The surface that this nanobody covered on its target, a ferredoxin from a Calditrichota bacterium, was made mostly of loops. It offered a tryptophan with cysteines nearby, a leucine beside an arginine, and a lysine-containing stretch near the end of the chain. All structures here were computed, so every effect on binding is a prediction and not a measurement.

Target sequence: MDPASFYYYFKIVMKKFNVTLILPDEKQYTLQVPEDQHILDIALKAGIDLPYSCLQGWCLSCAAKIIRGTINQEDSLRYFEEDRKEGFALLCTGKPESDLVLRTHANEEMRNSRQKLKLPHPKGKWGH

Starting nanobody, numbered sequentially rather than by an antibody scheme: EVQLVESGGGLVQAGGSLRLSCVASGITLDDNYVAWYRQPPGNERDWVATILDDDTYYADSVKGRFTVSRDNAKNTLYLQMNSLEPEDTATYYCWDADDAIWGQGTLVTVSS

Folding the sequences together gives this model.
């Protein structure tokens, strides 16, 4: 097997998932997101206007609510198991582990969840 | 009034060093997340370095060359930049996550 054929085979085995984003105006976009890519990056390259700031998985600007599916958050500086149990994702550091349905613009909801659970959260007001 | 003021930028030869400062007023930089970002000419703003709580984090492109630190008594965030490269040319900004504010920036130009 020549090296070029091996490279091509490896490349096509990489899983991709359908990620559906539901925006506040109920518009929906479905993206093909490779399992090793951040959802926010793919969405922005596709021209979808989504909020973000720190890009490091802390400030919650990119928060979304998980409607269906599972998401890898290992790249996030601060993502807690409680966030997962409450159904939140951070898009800037999130990678799909399955097909996903996400409701975007959930930063205030996620911040409120962190406050109720007494978890570390941004102290100031966001979005102003 | 709340302000972040960056300083310490300038023109430097490749291989040189600079120390940037960000002095805060009206807010306290002992917050959970404070960071340096940079915007190269004609490009998007990129993350450089973060202090989150007592931990430090760096972009791969600056690891081993840059050091972020904070002096809470002086309400100041620092970025020590060593072994500078032309690719480090950018306007450098400090950012405080809790108040979601940016400074005005300080220009660093690295010549070959």
């Amino acid at each position: 097997m020549d090296p070029a054929s091996f490279y091509y085979y490896f490349k096509i085995v990489m899983k991709k998932f359908n990620v559906t984003l539901i925006l506040p105006d109920e518009k929906q976009y479905t993206l093909q997101v490779p399992e090793d890519q951040h959802i926010l990056d793919i969405a922005l390259k596709a021209g979808i206007d989504l909020p973000y700031s720190c890009l490091q998985g802390w400030c919650l600007s990119c928060a979304a609510k998980i409607i269906r599916g599972t998401i890898n958050q290992e790249d996030s500086l601060r993502y807690f198991e409680e966030d997962r149990k409450e159904g939140f994702a951070l898009l800037c550091t999130g990678k799909p582990e399955s097909d996903l349905v996400l409701r975007t613009h959930a930063n205030e909801e996620m911040r409120n969840s962190r406050q109720k659970l007494k978890l570390p959260h941004p102290k100031g007001k966001w979005g102003h | 009034e709340v302000q972040l003021v960056e300083s310490g930028g300038g023109l430097v030869q490749a291989g040189g060093s600079l120390r940037l400062s960000c002095v805060a007023s009206g807010i306290t930089l002992d917050d959970n997340y404070v960071a340096w970002y940079r915007q190269p000419p004609g490009n998007e703003r990129d993350w450089v370095a973060t202090i989150l709580d007592d931990d430090t984090y760096y972009a791969d492109s600056v690891k081993g060359r840059f050091t972020v630190s904070r002096d809470n008594a002086k309400n100041t965030l620092y970025l020590q930049m060593n072994s500078l490269e032309p690719e480090d040319t950018a306007t450098y900004y400090c950012w405080d996550a809790d108040d979601a504010i940016w400074g005005q920036g300080t220009l660093v130009t690295v010549s070959s």

In the starting model, the binder's CDR1 placed Tyr33 against the target's Cys54 and Trp58, and Asn32 against Trp58 and Lys123. From CDR2, Leu52 and Tyr57 covered the target's Leu77, while Asp53 and Asp55 formed salt bridges with its Arg78. CDR3 reached the target's Ser53 and Cys54 and the stretch from Lys123 to Trp126. The framework residues Tyr37 and Trp47 met the target's Cys54 and Gln56, respectively.

The first mutant changed tryptophan 95 to histidine in CDR3 and was predicted to bind far better. The tryptophan had packed against the target's Ser53 and Cys54, whereas the histidine hydrogen-bonded to Ser53. The binder's Asp98 also gained a hydrogen bond to the target's Trp58 and packing against Trp58 and Pro122. A smaller, polar ring probably suited the serine and let the loop settle. This became the best design so far.

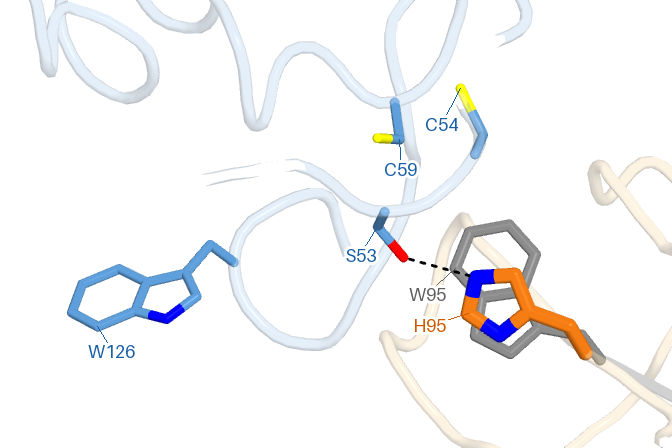
Tryptophan 95 to histidine, with the old side chain in gray, the new one in orange, and the target's Ser53, Cys54, Cys59 and Trp126 in blue. Throughout, dashed lines are the polar contacts of just the one model drawn; a bond that most other predictions lack is treated as absent in the text.

With leucine 52 changed to alanine in CDR2, the modelled interaction got much weaker. Leucine had lain against the target's Trp58, Leu77 and Arg78, but alanine only grazed Arg78. The binder shifted, its Tyr33 leaving the target's Cys54 for Arg78 and His121, and its Asp98 losing Trp58. A methyl group was apparently too small to span this greasy patch, and leucine stayed.

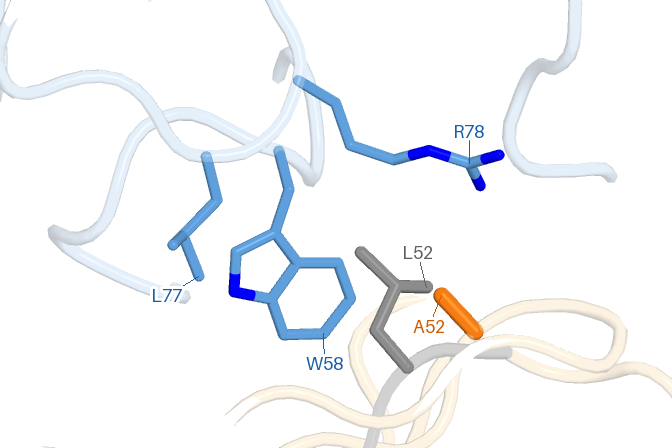
Leucine 52 to alanine, with the target's Trp58, Leu77 and Arg78.

Changing alanine 97 to phenylalanine in CDR3 was predicted to weaken binding greatly. The alanine had made only glancing contact with the target's Cys54, Trp58 and Cys59, and the mutant could not be placed reliably on the target. Light contact does not imply spare room, and the ring may simply not have fitted. Alanine was retained.

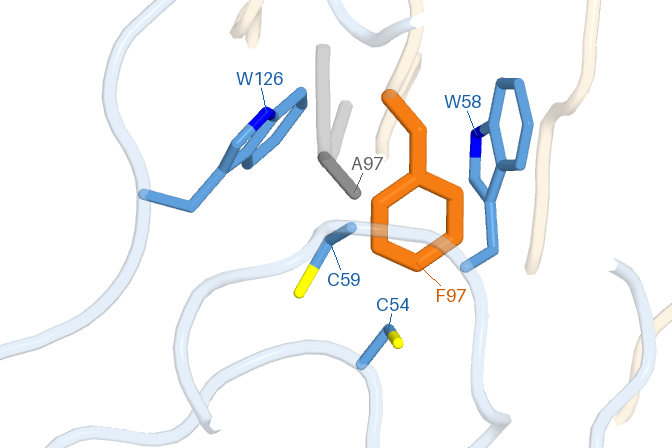
Alanine 97 to phenylalanine, beside the target's Cys54, Trp58, Cys59 and Trp126.

The mutant taking tyrosine 57 to aspartate in CDR2 was predicted to bind far worse. In the best design so far, this tyrosine rested on the target's Leu77 and hydrogen-bonded to Arg78. Aspartate might seem a natural partner for arginine, but no dependable arrangement of the complex emerged. A short, charged side chain was probably a poor cover for the leucine, and the edit was dropped.

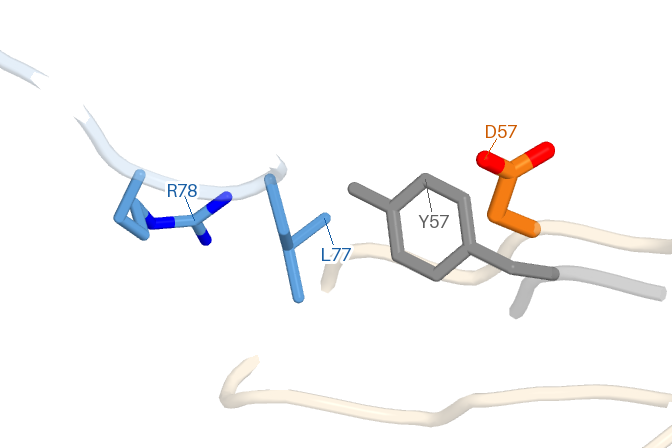
Tyrosine 57 to aspartate, near the target's Leu77 and Arg78.

In CDR1, changing tyrosine 33 to threonine made the modelled interaction much weaker. The tyrosine ring had reached the target's Cys54, Trp58 and Leu77, while threonine reached only Trp58, packing and hydrogen-bonding there. The binder's Asp55 and Tyr57 also lost their bonds to the target's Arg78. The broad ring, which was kept, seemed to support its neighbors as well as make its own contacts.

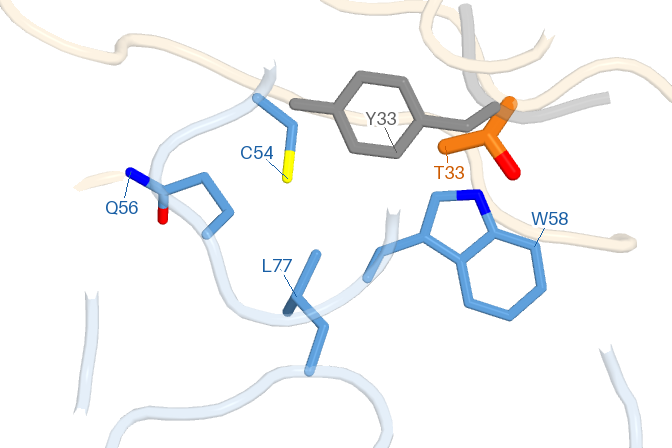
Tyrosine 33 to threonine, with the target's Cys54, Gln56, Trp58 and Leu77.

Next came aspartate 98 to glycine in CDR3, which was predicted to weaken binding sharply. The aspartate had hydrogen-bonded to the target's Trp58 and to the backbone of Lys123, packed against Trp58 and Pro122, and paired its own backbone with that of Gly124. With glycine, the binder's placement was uncertain. Removing the side chain and loosening the backbone plausibly undid a link between separate target loops, so aspartate remained.

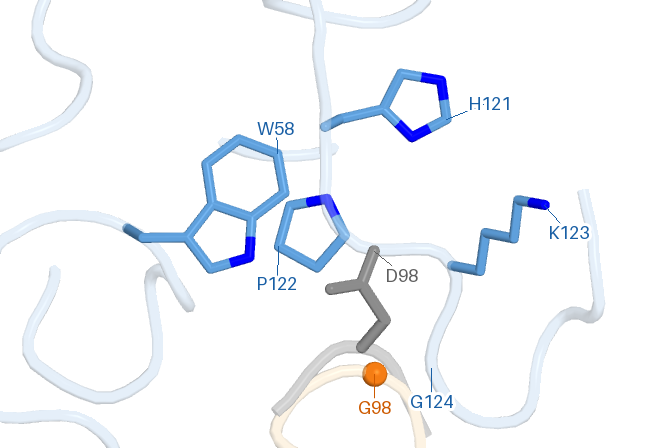
Aspartate 98 to glycine, among the target's Trp58, His121, Pro122, Lys123 and Gly124.

Changing aspartate 98 to asparagine also gave a mutant predicted to bind far worse. Despite its similar size, asparagine kept none of the hydrogen bonds and only brushed the target's Trp58 and nearby residues. The binder picked up packing elsewhere, including Thr50 against the target's Trp58, but its Tyr33 lost Cys54 and its Leu52 lost Leu77. This suggested that the charge or hydrogen-bonding pattern of the carboxylate mattered, and the amide was not adopted.

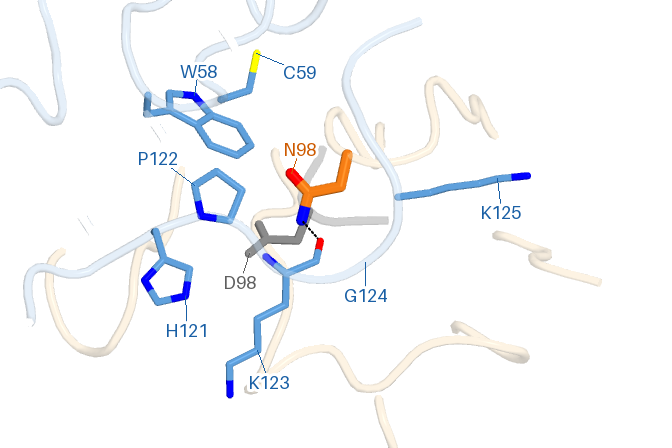
Aspartate 98 to asparagine, with the target's Trp58, Cys59 and His121 through Lys125.

When CDR3 was edited from histidine 95 to glycine, the modelled interaction got far weaker. Glycine had no side chain to replace the hydrogen bond to the target's Ser53, and the complex could not be modelled with confidence. The earlier gain was therefore unlikely to have come from removing bulk alone. Histidine stayed.

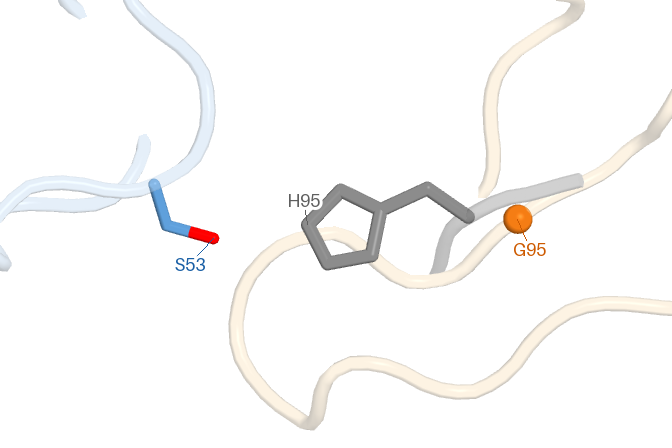
Histidine 95 to glycine, next to the target's Ser53.

Changing alanine 100 to phenylalanine in CDR3 was predicted to strengthen binding. In the best design so far, the alanine had no consistent partner, but the ring packed against the target's Cys59, Pro122, Gly124, Lys125 and Trp126. The binder's Asn32 regained a hydrogen bond to the target's Lys123, although its Asp98 gave up packing on Pro122. Here there seemed to be open space for a large nonpolar group, and this mutant became the best design so far.

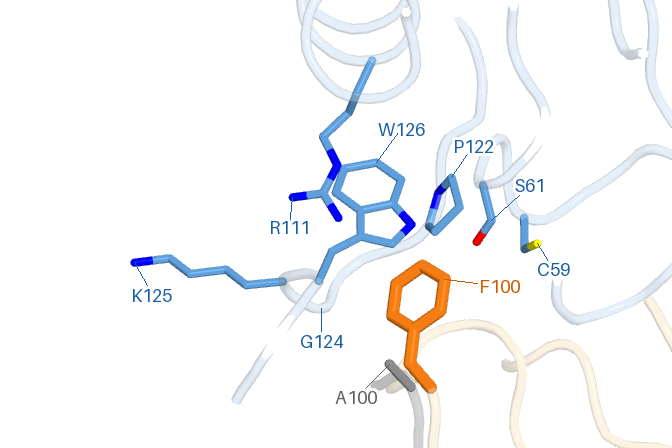
Alanine 100 to phenylalanine, with the target's Cys59, Ser61, Arg111, Pro122, Gly124, Lys125 and Trp126.

On that background, alanine 97 to leucine was predicted to weaken binding greatly. The alanine had lightly touched the target's Cys54, Trp58, Cys59 and Pro122, and with leucine no trustworthy binding geometry was found. An aromatic and a branched side chain had now fared alike, pointing to a tight space, and alanine was kept.

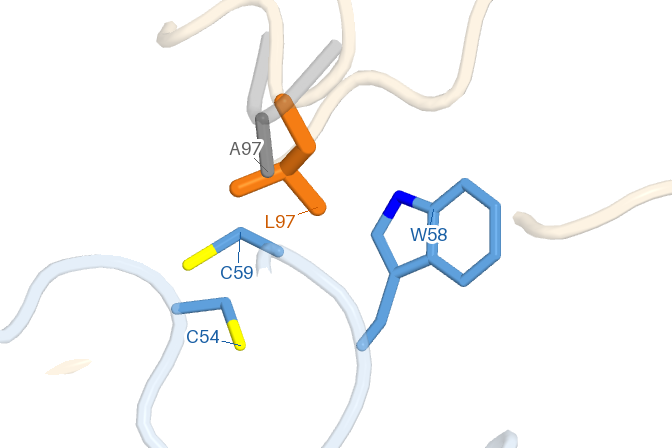
Alanine 97 to leucine, beside the target's Cys54, Trp58 and Cys59.

The mutant changing tyrosine 57 to phenylalanine was predicted to bind worse. The ring still lay against the target's Leu77, but without the hydroxyl the hydrogen bond to Arg78 was gone. That bond probably contributed in this design, though the penalty was milder than when aspartate replaced the whole ring. Tyrosine remained.

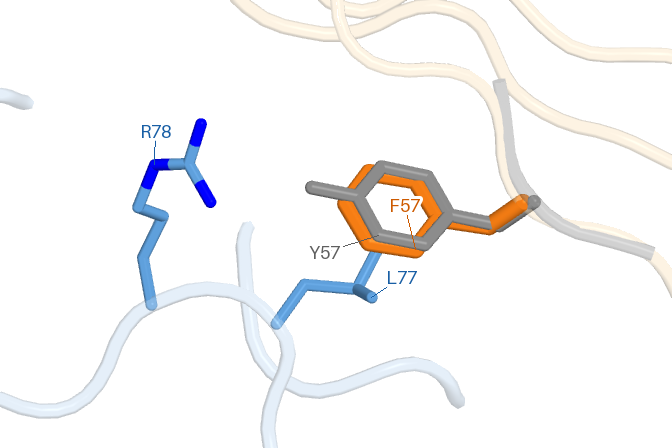
Tyrosine 57 to phenylalanine, with the target's Leu77 and Arg78.

Editing phenylalanine 100 to asparagine made the modelled interaction much weaker. Asparagine hydrogen-bonded to the target's Ser53 and still touched Trp126, but gave up Cys59, Pro122, Gly124 and Lys125. The binder's Asp31 gained a salt bridge with the target's Lys123, while its Leu52 lost Leu77. The new polar contacts apparently could not repay the lost packing, so phenylalanine stayed.

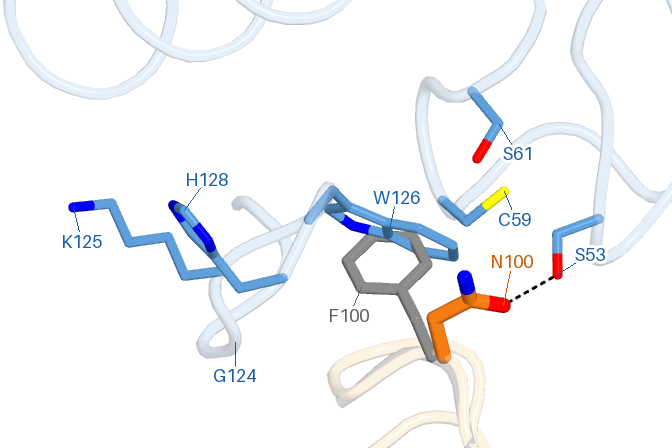
Phenylalanine 100 to asparagine, with the target's Ser53, Cys59, Ser61, Gly124, Lys125, Trp126 and His128.

With aspartate 99 changed to tyrosine in CDR3, the nanobody was predicted to bind better. The aspartate had made a hydrogen bond to the target's His128 through its backbone, whereas the tyrosine packed against Lys123 and Gly124. An aromatic ring can lie along the hydrocarbon part of a lysine and the exposed backbone of a glycine, which may explain the gain. This became the best design so far.

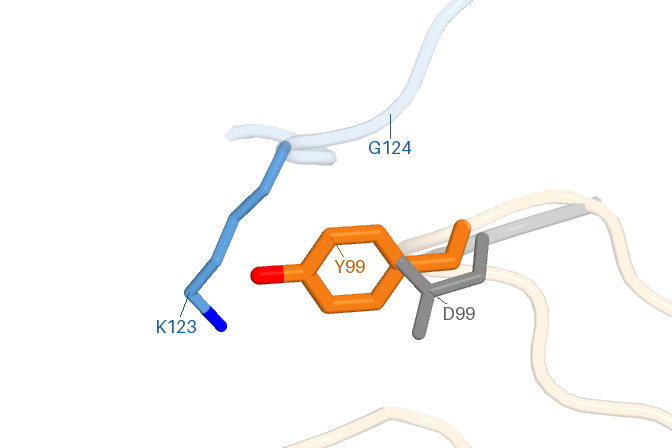
Aspartate 99 to tyrosine, beside the target's Lys123 and Gly124.

Tyrosine 57 to phenylalanine was then tried on this background, and predicted binding was essentially unchanged. This time the tyrosine had no hydrogen bond to the target's Arg78 to lose, and either ring packed against Leu77. The hydroxyl thus seemed to matter only when it had a partner, a reminder that an edit's effect depends on the rest of the design. Tyrosine was left in place.

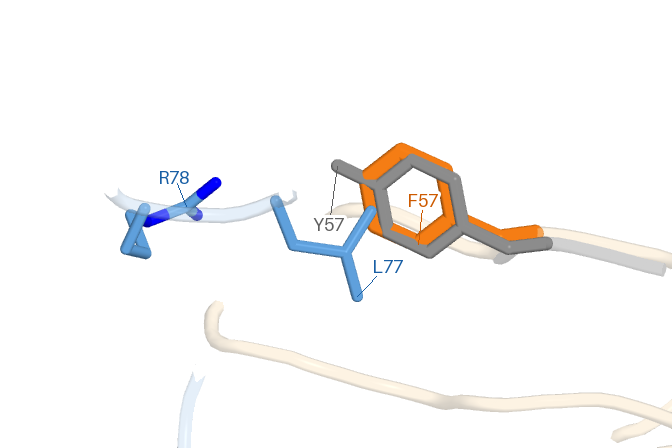
Tyrosine 57 to phenylalanine in the design carrying Tyr99, with the target's Leu77 and Arg78.

Changing aspartate 98 to arginine was predicted to weaken binding severely. Aspartate had packed against the target's Trp58 and made backbone hydrogen bonds with Lys123 and Gly124. Arginine instead lay against Lys125 and Trp126 and paired its backbone with Gly127. The binder moved, its Tyr33 and Tyr37 losing their packing on the target's Cys54 and its Leu52 losing Leu77. A long, positive side chain probably suited this lysine-bearing loop poorly, and the edit was discarded.

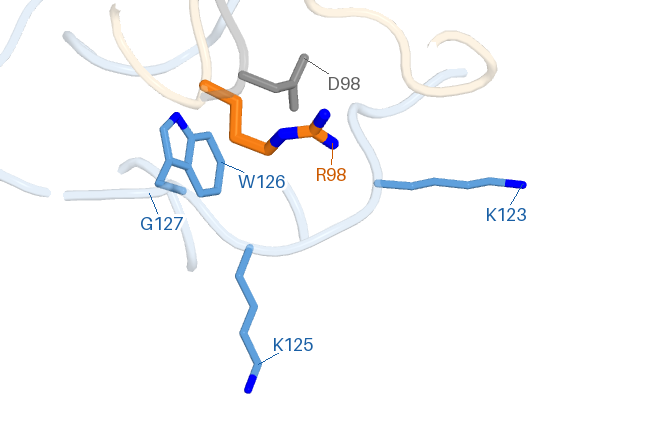
Aspartate 98 to arginine, with the old binder laid onto the new pose and the target's Lys123, Lys125, Trp126 and Gly127 shown.

For leucine 52 to aspartate, the modelled interaction got far weaker. Aspartate formed a salt bridge with the target's Arg78 but abandoned the packing on Trp58 and Leu77. Meanwhile, the binder's Asp53 and Asp55 lost their own bridges to that arginine. The added charge seemed to compete with its neighbors and, like alanine, to leave the nonpolar patch poorly covered. Leucine was retained.

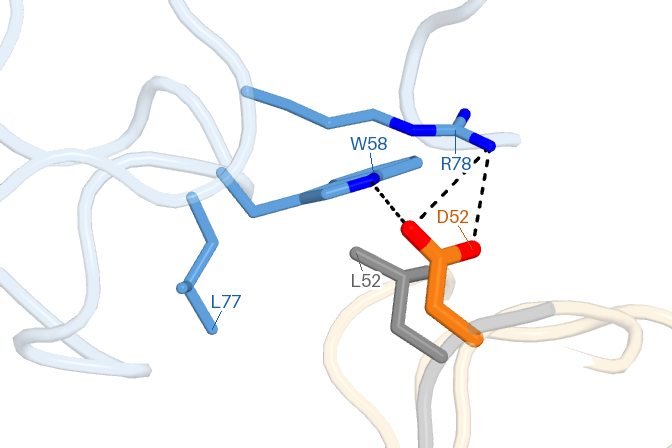
Leucine 52 to aspartate, with the target's Trp58, Leu77 and Arg78.

The best design overall carried tryptophan 95 to histidine, aspartate 99 to tyrosine and alanine 100 to phenylalanine, all in CDR3. It was predicted to bind far better than the starting nanobody, and its interface was modelled with confidence.

Final sequence: EVQLVESGGGLVQAGGSLRLSCVASGITLDDNYVAWYRQPPGNERDWVATILDDDTYYADSVKGRFTVSRDNAKNTLYLQMNSLEPEDTATYYCHDADYFIWGQGTLVTVSS

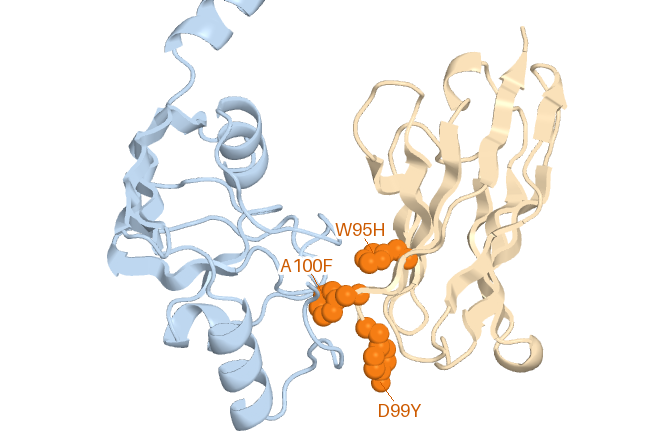
The whole final complex, with the target in pale blue, the binder in pale orange, and side chains that differ from the start as orange spheres.

Taken together, the predictions favored a binder that covered the target's Cys54, Trp58 and Leu77 with a broad ring at position 33, leucine at 52 and an aromatic residue at 57, while its Asp53 and Asp55 paired with the target's Arg78. In CDR3, they favored histidine at 95 to hydrogen-bond with the target's Ser53, a small alanine at 97, and aspartate at 98 between the target's Trp58 and the backbone of Lys123 and Gly124. Aromatic rings at binder positions 99 and 100 suited the target's stretch from Pro122 to Trp126. The predictions argued against bulk at 97, glycine at 95, any of the tested replacements at 98, and trading the packing side chains at 33, 52, 57 or 100 for small or charged ones, even when that brought a new hydrogen bond or salt bridge.